Biochemist: The target is a head-tail joining protein from an unclassified Sphingobium: MRPDEEAALADIRAAFSETVIYTGAGLASKPIPAVRMEDGAPAFQGAGSTLRKITFEIAQADLPSEPRKGDLLVSDGVECKVIDRTRRDDVAAWWLVVQA

The starting nanobody, numbered sequentially along its chain, is: QVQLQESGGGLVQAGGSLRLSCAASAALSDLEFIGWYRQAPGKERAAAAAALGGGFTLAADSVKGRFTISRDNAKNTVYLQMNSLKPEDTAVYYCAAILDLDSGERYWGQGTQVTVSS

Modelled complex:
């Protein structure tokens, strides 16, 4: 990764990141930066159920090992559980779908 | 490259609303990032809100819940709906786009002034 490309990604992450408390992937309740990504339209979950899905981008460098379903993420005091993960090597990150 | 043209700025009272537009010379589906930065007098340019590929949106904490980004793919245009405006939202608003995050090249528009009076 060239330095100018690395600086652009770091700038975007710094501009939109928040601190979350992460448990899993070798971390125990550790504050790390994460970018909260909102879906433009809520997923329909059927009658009598409403689920809100939020995706967090976490840099691969901030996780000692692979994140897994069931890892915990606390954002703004709300504990969320990782329910899905996507590795994004093109931006050196994990995209983690969470559910509160 | 990608050419970006902002419009929709102006003077508005605190508590009011304004919608900015950014027309792109490339299809929005080809952009991995398109969003809005703002620069208040005497301050550094700071991110406000953005859209990523895959339909995700981002918002800075200072505008979360008040600013909403949307797009019209047929017109290659992204919109910033700004509600509950405050005097601290006064700035030149710039549209910025990245075609490919691996390349890191960022394209900028000319800017549009937003002034919020108390």
């Amino acid at each position: 990764m060239r330095p100018d490309e690395e600086a652009a990604l770091a700038d975007i992450r710094a501009a939109f990141s928040e601190t979350v408390i992460y448990t899993g992937a070798g971390l125990a309740s550790k504050p790390i930066p994460a970018v909260r990504m909102e879906d433009g339209a809520p997923a329909f979950q059927g009658a009598g159920s409403t689920l809100r899905k939020i995706t967090f981008e976490i840099a691969q460098a901030d996780l000692p090992s692979e994140p897994r379903k069931g890892d915990l993420l606390v954002s703004d005091g709300v504990e969320c559980k990782v329910i899905d993960r996507t590795r994004r090597d093109d931006v050196a990150a994990w995209w983690l779908v969470v559910q509160a | 490259q990608v050419q970006l043209q902002e419009s929709g700025g102006g003077l508005v009272q605190a508590g009011g609303s304004l919608r900015l537009s950014c027309a792109a010379s490339a299809a929005l589906s080809d952009l991995e990032f398109i969003g809005w930065y703002r620069q208040a007098p005497g301050k550094e340019r700071a991110a406000a809100a953005a859209a990523l590929g895959g339909g995700f949106t981002l918002a800075a904490d200072s505008v979360k819940g008040r600013f909403t980004i949307s797009r019209d793919n047929a017109k290659n245009t992204v919109y910033l709906q700004m509600n509950s405006l405050k005097p601290e939202d006064t700035a030149v608003y710039y549209c910025a786009a990245i075609l490919d995050l691996d390349s890191g090249e960022r394209y900028w528009g000319q800017g549009t002034q937003v002034t919020v009076s108390s």

Structural biologist: Every structure and binding outcome here is a prediction, not a measurement.

Biochemist: What happens with glycine in place of the nanobody's Phe56 and serine in place of Thr57?

Structural biologist: The mutant is predicted to bind worse, so the starting design remains the parent. In CDR2, Phe56 rests against the target's Met37, Thr55 and Trp95, while Thr57 forms a backbone hydrogen bond with target Glu38. The mutant cannot be placed reliably. Removing the ring probably costs nonpolar contact, although the two changes are not separated.

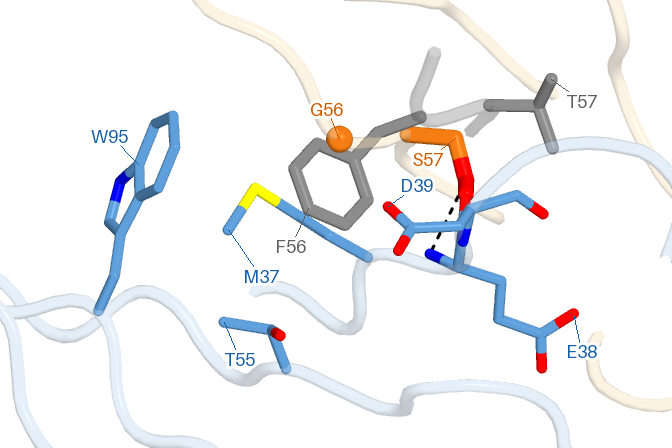
Glycine in place of Phe56 and serine in place of Thr57, with old side chains gray, new ones orange, and target residues including Met37, Glu38 and Trp95 blue. Here and below, any dashes link polar atoms that lie close in one sampled model; the discussion ignores those that don't recur across predictions.

Biochemist: And tryptophan in place of Gly55, with histidine in place of Asp102?

Structural biologist: That comes out about level in the prediction, and the parent stays. Gly55 bonds to the backbone of target Gly40, whereas tryptophan only brushes that region. In CDR3, either residue at 102 just grazes target Asp90. Contacts from Leu52 to target Met37 and Leu58 to target Val35 also disappear, so the contacts do not explain the tie.

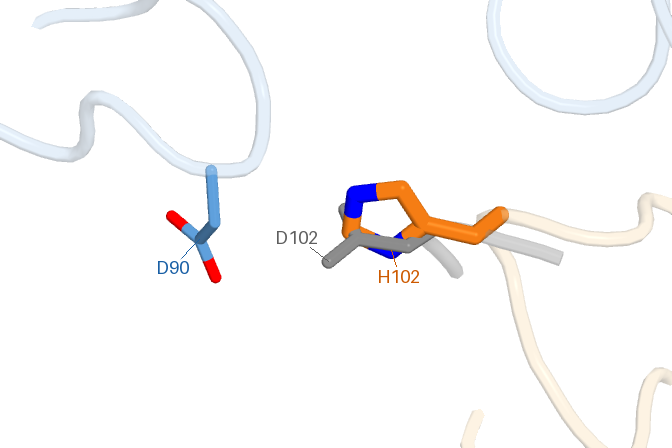
Histidine in place of Asp102, beside target Asp90.

Biochemist: What about arginine in place of Asp102 and lysine in place of Gly104?

Structural biologist: This is a better predicted binder and becomes the parent. Gly104 hardly reaches the target, but Lys104 forms a salt bridge with its Glu6. Arg102 makes only glancing contacts. Nearby, Ile98 now meets target Ala8, and Leu101 and Ser103 gain backbone hydrogen bonds to target Leu9 and Ala8, respectively. Positive charge plausibly suits this acidic end of the target's helix.

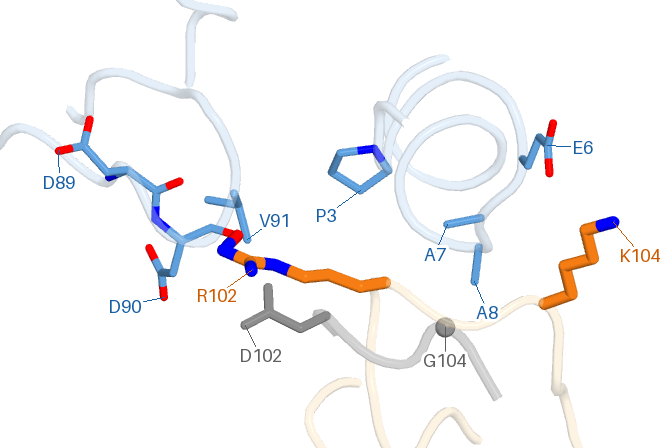
Arginine in place of Asp102 and lysine in place of Gly104, near target Glu6, Ala8 and Asp90.

Biochemist: How does proline in place of Phe33 fare, with aspartate in place of Ser103?

Structural biologist: It comes out far behind in the prediction. The parent's Phe33, in CDR1, lies against target Ile12 and Phe16, and Ser103 bonds to the backbone of target Ala8. No dependable arrangement emerges for the mutant. Proline may leave that hydrophobic patch uncovered, and aspartate adds negative charge near an acidic region, so either could contribute.

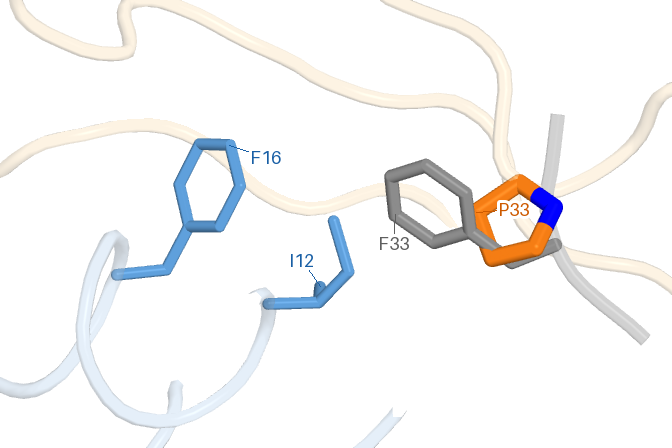
Proline in place of Phe33, with target Ile12 and Phe16.

Biochemist: Suppose we have asparagine in place of Leu58 and tyrosine in place of Leu101.

Structural biologist: That pair is predicted to destabilize the complex greatly. Leu58 sits against target Phe16 and Met37. Leu101 touches target Leu9 and bonds to its backbone and that of Ala8. The mutant's position is uncertain, but a polar amide seems ill suited to the first site, and tyrosine may be too bulky for the second.

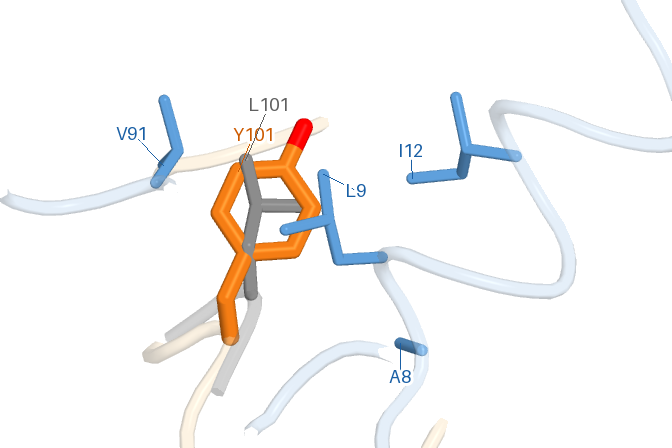
Tyrosine in place of Leu101, laid onto the parent's pose beside target Ala8, Leu9, Ile12 and Val91.

Biochemist: What of glycine in place of Phe56, now with valine in place of Arg102?

Structural biologist: It is a much poorer predicted binder, with no reliable bound structure. Glycine removes the ring that covers target Met37 and Trp95, while valine removes a charge lying loosely near target Asp90. Both mutants with Gly56 fall behind, suggesting that this position needs a substantial side chain, though neither isolates it.

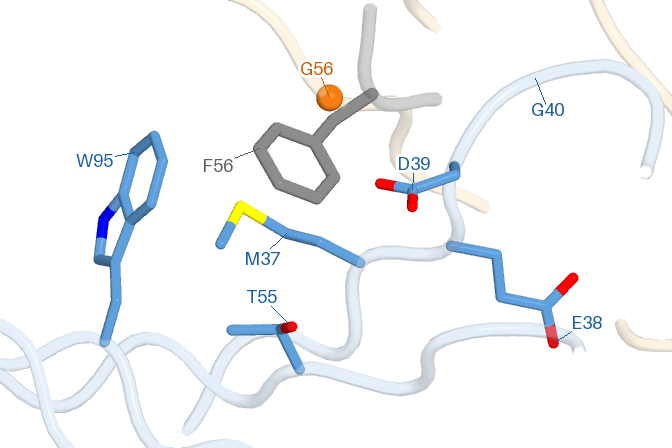
Glycine in place of Phe56, near target Met37, Thr55 and Trp95.

Biochemist: And tryptophan in place of Gly55, with valine in place of Leu101?

Structural biologist: Predicted binding is essentially unchanged, and neither change is kept. This time Trp55 preserves the backbone bond to target Gly40. Val101 retains leucine's interactions with target Ala8 and Leu9 and adds Ile12, while the nanobody's Ala47 loses touch with target Ala15. Backbone bonds need no particular side chain, which may account for the tolerance.

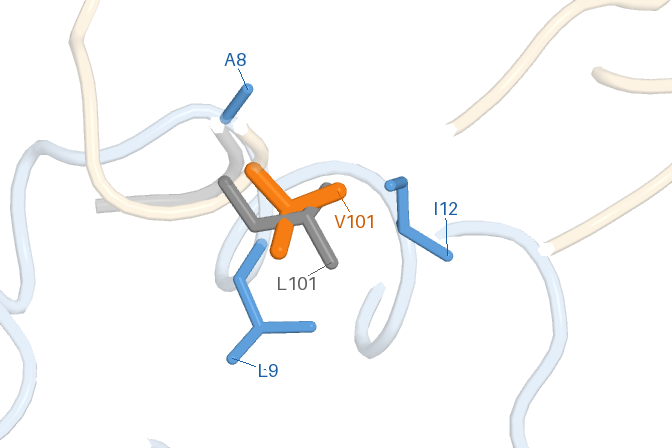
Valine in place of Leu101, with target Ala8, Leu9 and Ile12.

Biochemist: What follows from phenylalanine in place of Leu58 and isoleucine in place of Arg106?

Structural biologist: The mutant is predicted to bind far worse. In the parent, Arg106 leans on target Ala8 and forms a salt bridge with Asp11, which isoleucine cannot make. A rigid ring might also crowd the spot where Leu58 meets target Phe16 and Met37. Both are inferences, since the mutant has no trustworthy placement.

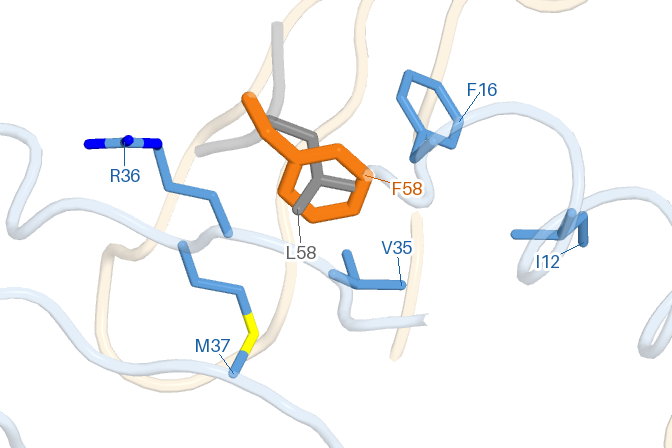
Phenylalanine in place of Leu58, near target Phe16, Val35 and Met37.

Biochemist: What if phenylalanine in place of Leu58 comes with histidine in place of Arg102?

Structural biologist: It also falls far behind in the prediction, again without a well-defined complex. Arg106 is intact here, so suspicion falls on the shared ring at 58, next to target Phe16 and Met37. However, histidine also gives up most of the positive charge near target Asp90, so the ring cannot take all the blame.

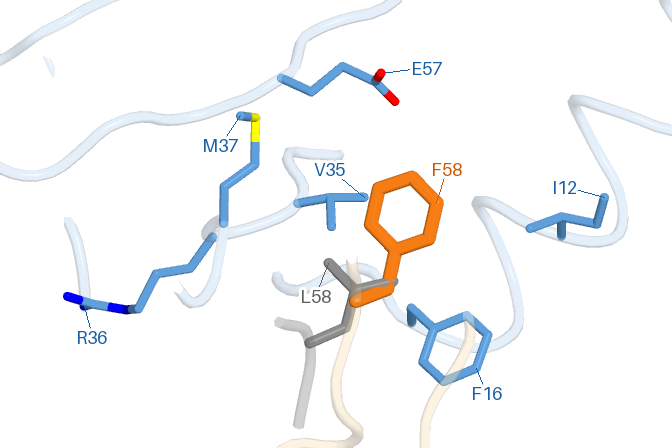
Phenylalanine in place of Leu58, with target residues including Phe16, Met37 and Glu57.

Biochemist: How about leucine in place of Ser103, aspartate in place of Lys104 and asparagine in place of Arg106?

Structural biologist: That is a poorer predicted binder. The salt bridges to target Glu6 and Asp11 vanish. Asp104 merely skims target Ala8, and Leu103 and Asn106 make no lasting contact. Backbone bonds from 103 to target Ala8 and from 101 to target Leu9 go too, as does Ile98's contact with Ala8. CDR3 seems to loosen when its charge no longer complements the helix.

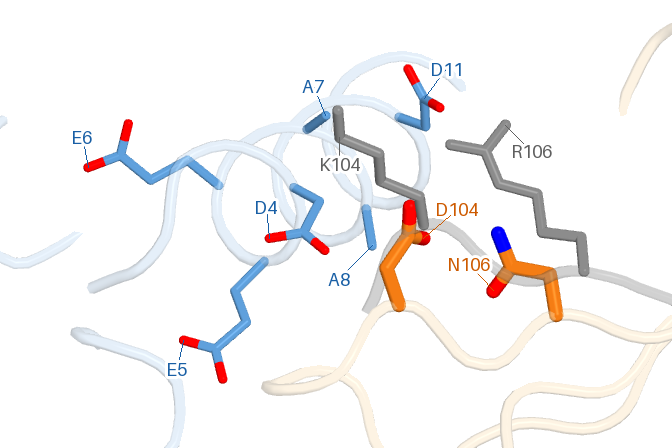
Aspartate in place of Lys104 and asparagine in place of Arg106, near target Glu6, Ala8 and Asp11.

Biochemist: And lysine in place of Phe56, methionine in place of Leu58 and isoleucine in place of Leu101?

Structural biologist: This mutant comes out far ahead in the prediction and is the new parent. Lys56 keeps the ring's contacts with target Met37 and Trp95, reaches Thr55 and forms a salt bridge with Asp39, despite the target's Lys53 nearby. Its long hydrocarbon stem apparently stands in for the ring.

Met58 adds target Val35 to Phe16 and Met37. Ile101 loses leucine's backbone bonds but nestles against target Leu9, Ile12 and Val91, and Arg102 settles onto target Glu5 and Leu9. Leu52, Ile98 and Ser103 each lose an interaction. Improved side-chain fit may outweigh those losses, but no single change can claim the gain.

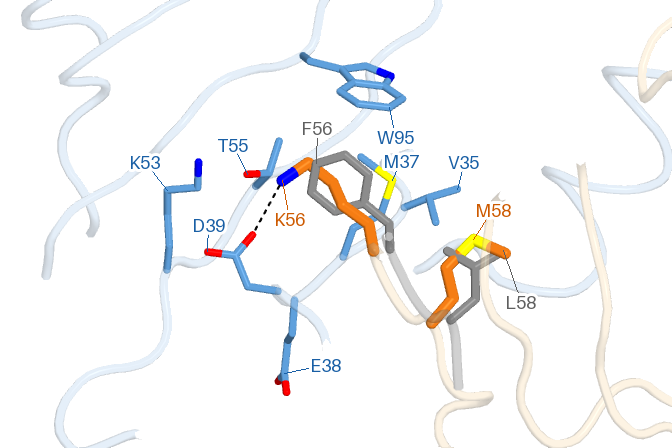
Lysine in place of Phe56 and methionine in place of Leu58, near target Val35, Met37, Asp39 and Trp95.

Biochemist: What do valine in place of Ala59 and lysine in place of Ile98 do?

Structural biologist: They are predicted to stabilize the complex, and both carry forward. The contacts offer little explanation. Position 59 still only grazes target Phe16, and Lys98 touches target Ile12 as isoleucine does. Met58 even loses target Met37, and Ile101 loses target Val91. Extra positive charge near the acidic helix might help, though no new salt bridge appears.

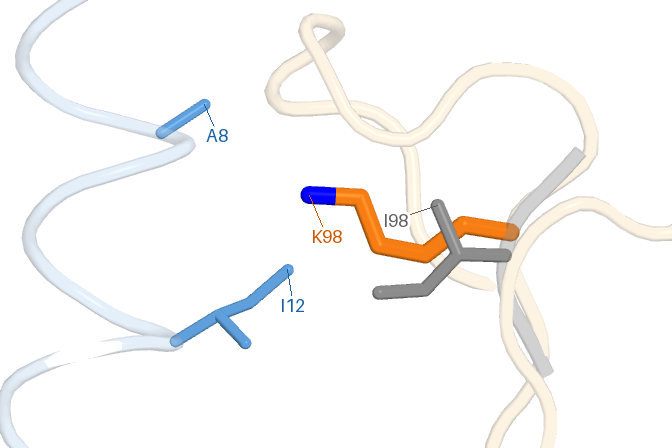
Lysine in place of Ile98, beside target Ala8 and Ile12.

Biochemist: What about alanine back in place of Val59, with glutamate in place of Arg102?

Structural biologist: It is predicted to bind much worse. Either residue at 59 scarcely meets target Phe16. Glu102 loses arginine's contact with target Leu9 and puts a negative charge against Glu5. Repulsion is a likely cause, and a regained salt bridge from Arg106 to target Asp11 does not compensate.

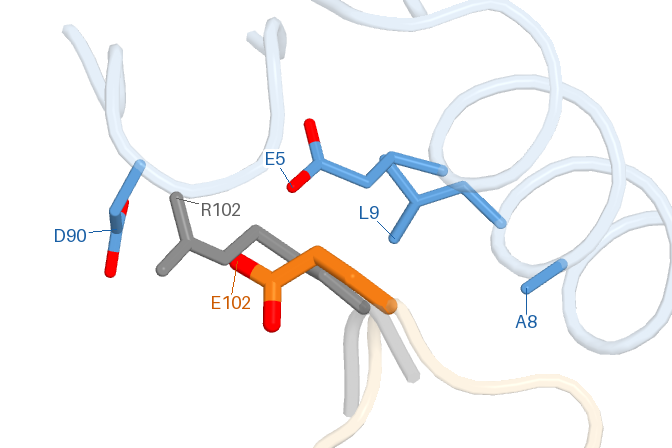
Glutamate in place of Arg102, near target Glu5, Leu9 and Asp90.

Biochemist: And tryptophan in place of Phe33, with phenylalanine in place of Leu52?

Structural biologist: The result is a far poorer predicted binder. In the parent, Phe33 fits against target Ile12 and Phe16, and Leu52 against target Trp95. Both replacements are hydrophobic but larger, so crowding is plausible, although the mutant's placement is too uncertain to show it.

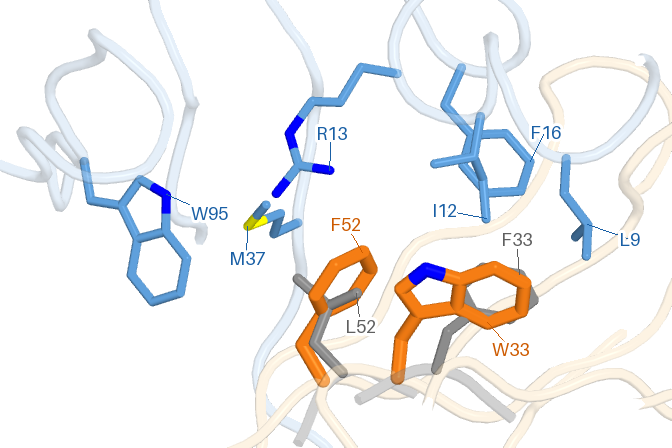
Tryptophan in place of Phe33 and phenylalanine in place of Leu52, near target Ile12, Phe16 and Trp95.

Biochemist: Take leucine in place of both Met58 and Ile101, plus valine in place of Arg102.

Structural biologist: That lands far behind in the prediction. Leu58 keeps target Phe16 and trades Val35 for Met37. Leu101 only brushes target Leu9 and Ile12, where isoleucine sits snugly. Val102 still touches target Glu5 and Leu9 but offers no charge. Lys64 loses its salt bridge to target Glu18, although Thr57 gains a hydrogen bond to target Glu38 and Arg106 pairs with target Asp11. Looser fit and lost charge could both matter.

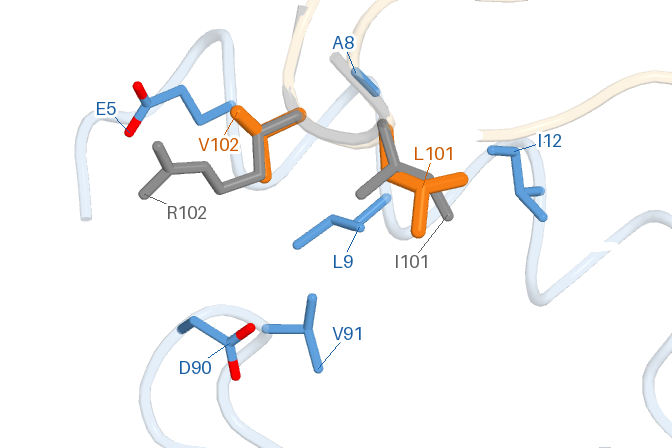
Leucine in place of Ile101 and valine in place of Arg102, near target Glu5, Leu9 and Ile12.

Biochemist: How does threonine in place of Val59 do, with lysine in place of Arg102?

Structural biologist: It is predicted to bind about as well as the parent, which is retained. Thr59, like valine, hardly meets target Phe16. Lys102 keeps the contacts with target Glu5 and Leu9 and adds a hydrogen bond to the backbone of Asp90. Thr57 and Arg106 make the same gains as in the previous mutant. Set against glutamate and valine, this suggests that 102 favors a long, positive side chain.

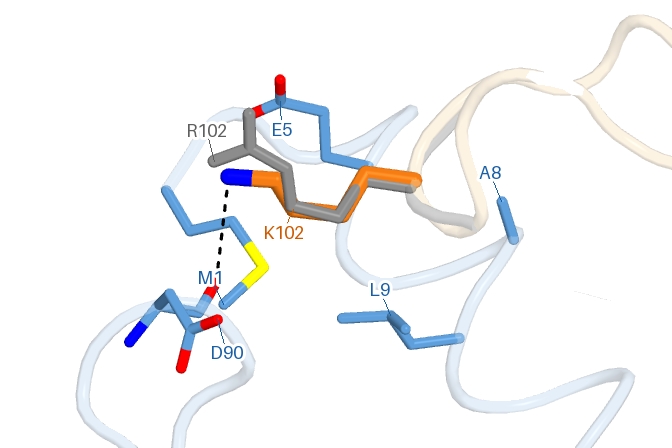
Lysine in place of Arg102, with target Glu5, Leu9 and Asp90.

Biochemist: And methionine in place of Leu52, with tyrosine in place of Lys98?

Structural biologist: Together they are predicted to destabilize the complex severely. Met52 loses leucine's hold on target Trp95. Tyr98 leaves target Ile12 for Ala8 and a hydrogen bond to Asp11, while Ile101 and Arg102 both come away from target Leu9. Met58 regains target Met37 and Arg106 pairs with target Asp11, but these gains seem not to offset the disturbance in the two loops.

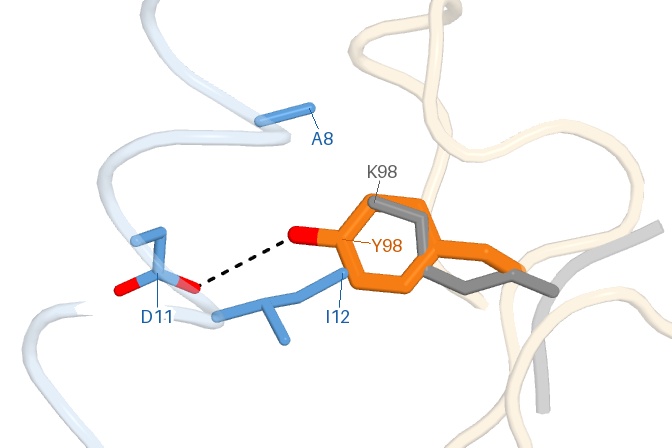
Tyrosine in place of Lys98, beside target Ala8, Asp11 and Ile12.

Biochemist: Which design is best overall?

Structural biologist: The parent carrying Lys56, Met58, Val59, Lys98, Ile101, Arg102 and Lys104. Its interface is modelled with confidence, and it is predicted to bind far better than the starting nanobody. Its sequence is: QVQLQESGGGLVQAGGSLRLSCAASAALSDLEFIGWYRQAPGKERAAAAAALGGGKTMVADSVKGRFTISRDNAKNTVYLQMNSLKPEDTAVYYCAAKLDIRSKERYWGQGTQVTVSS

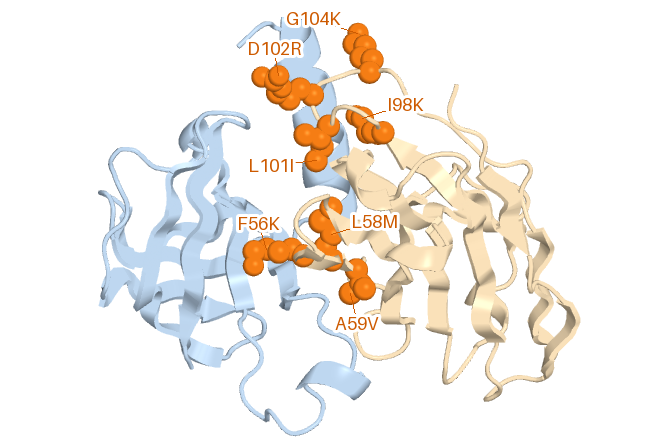
The whole final complex, with the target pale blue, the nanobody pale orange and side chains that differ from the start as orange spheres.

Biochemist: So what does this target want from a binder?

Structural biologist: The predictions favor a closely fitted nonpolar center with positive charge around it. The nanobody's Phe33, Ala47, Ala50 and Met58 gather around target Phe16, while Ile101 and the stem of Lys98 cover target Ile12. Gly55 and Thr57 pair with the target's backbone at Gly40 and Glu38.

Position 56 does best with a long side chain that spans target Met37 and Trp95, with lysine also reaching Asp39. Position 58 suits a flexible hydrophobic residue, 101 a branched aliphatic one, and 102 arginine or lysine. Framework Lys64 pairs with target Glu18 and Asp76. Positive residues at 104 and 106 look worth keeping, although their salt bridges come and go.

The predictions disfavor mutants with glycine at 56, asparagine or phenylalanine at 58, proline or tryptophan at 33, phenylalanine or methionine at 52, tyrosine at 98, or acids replacing the positive residues of CDR3. Since these changes all come in combinations, each preference is an inference.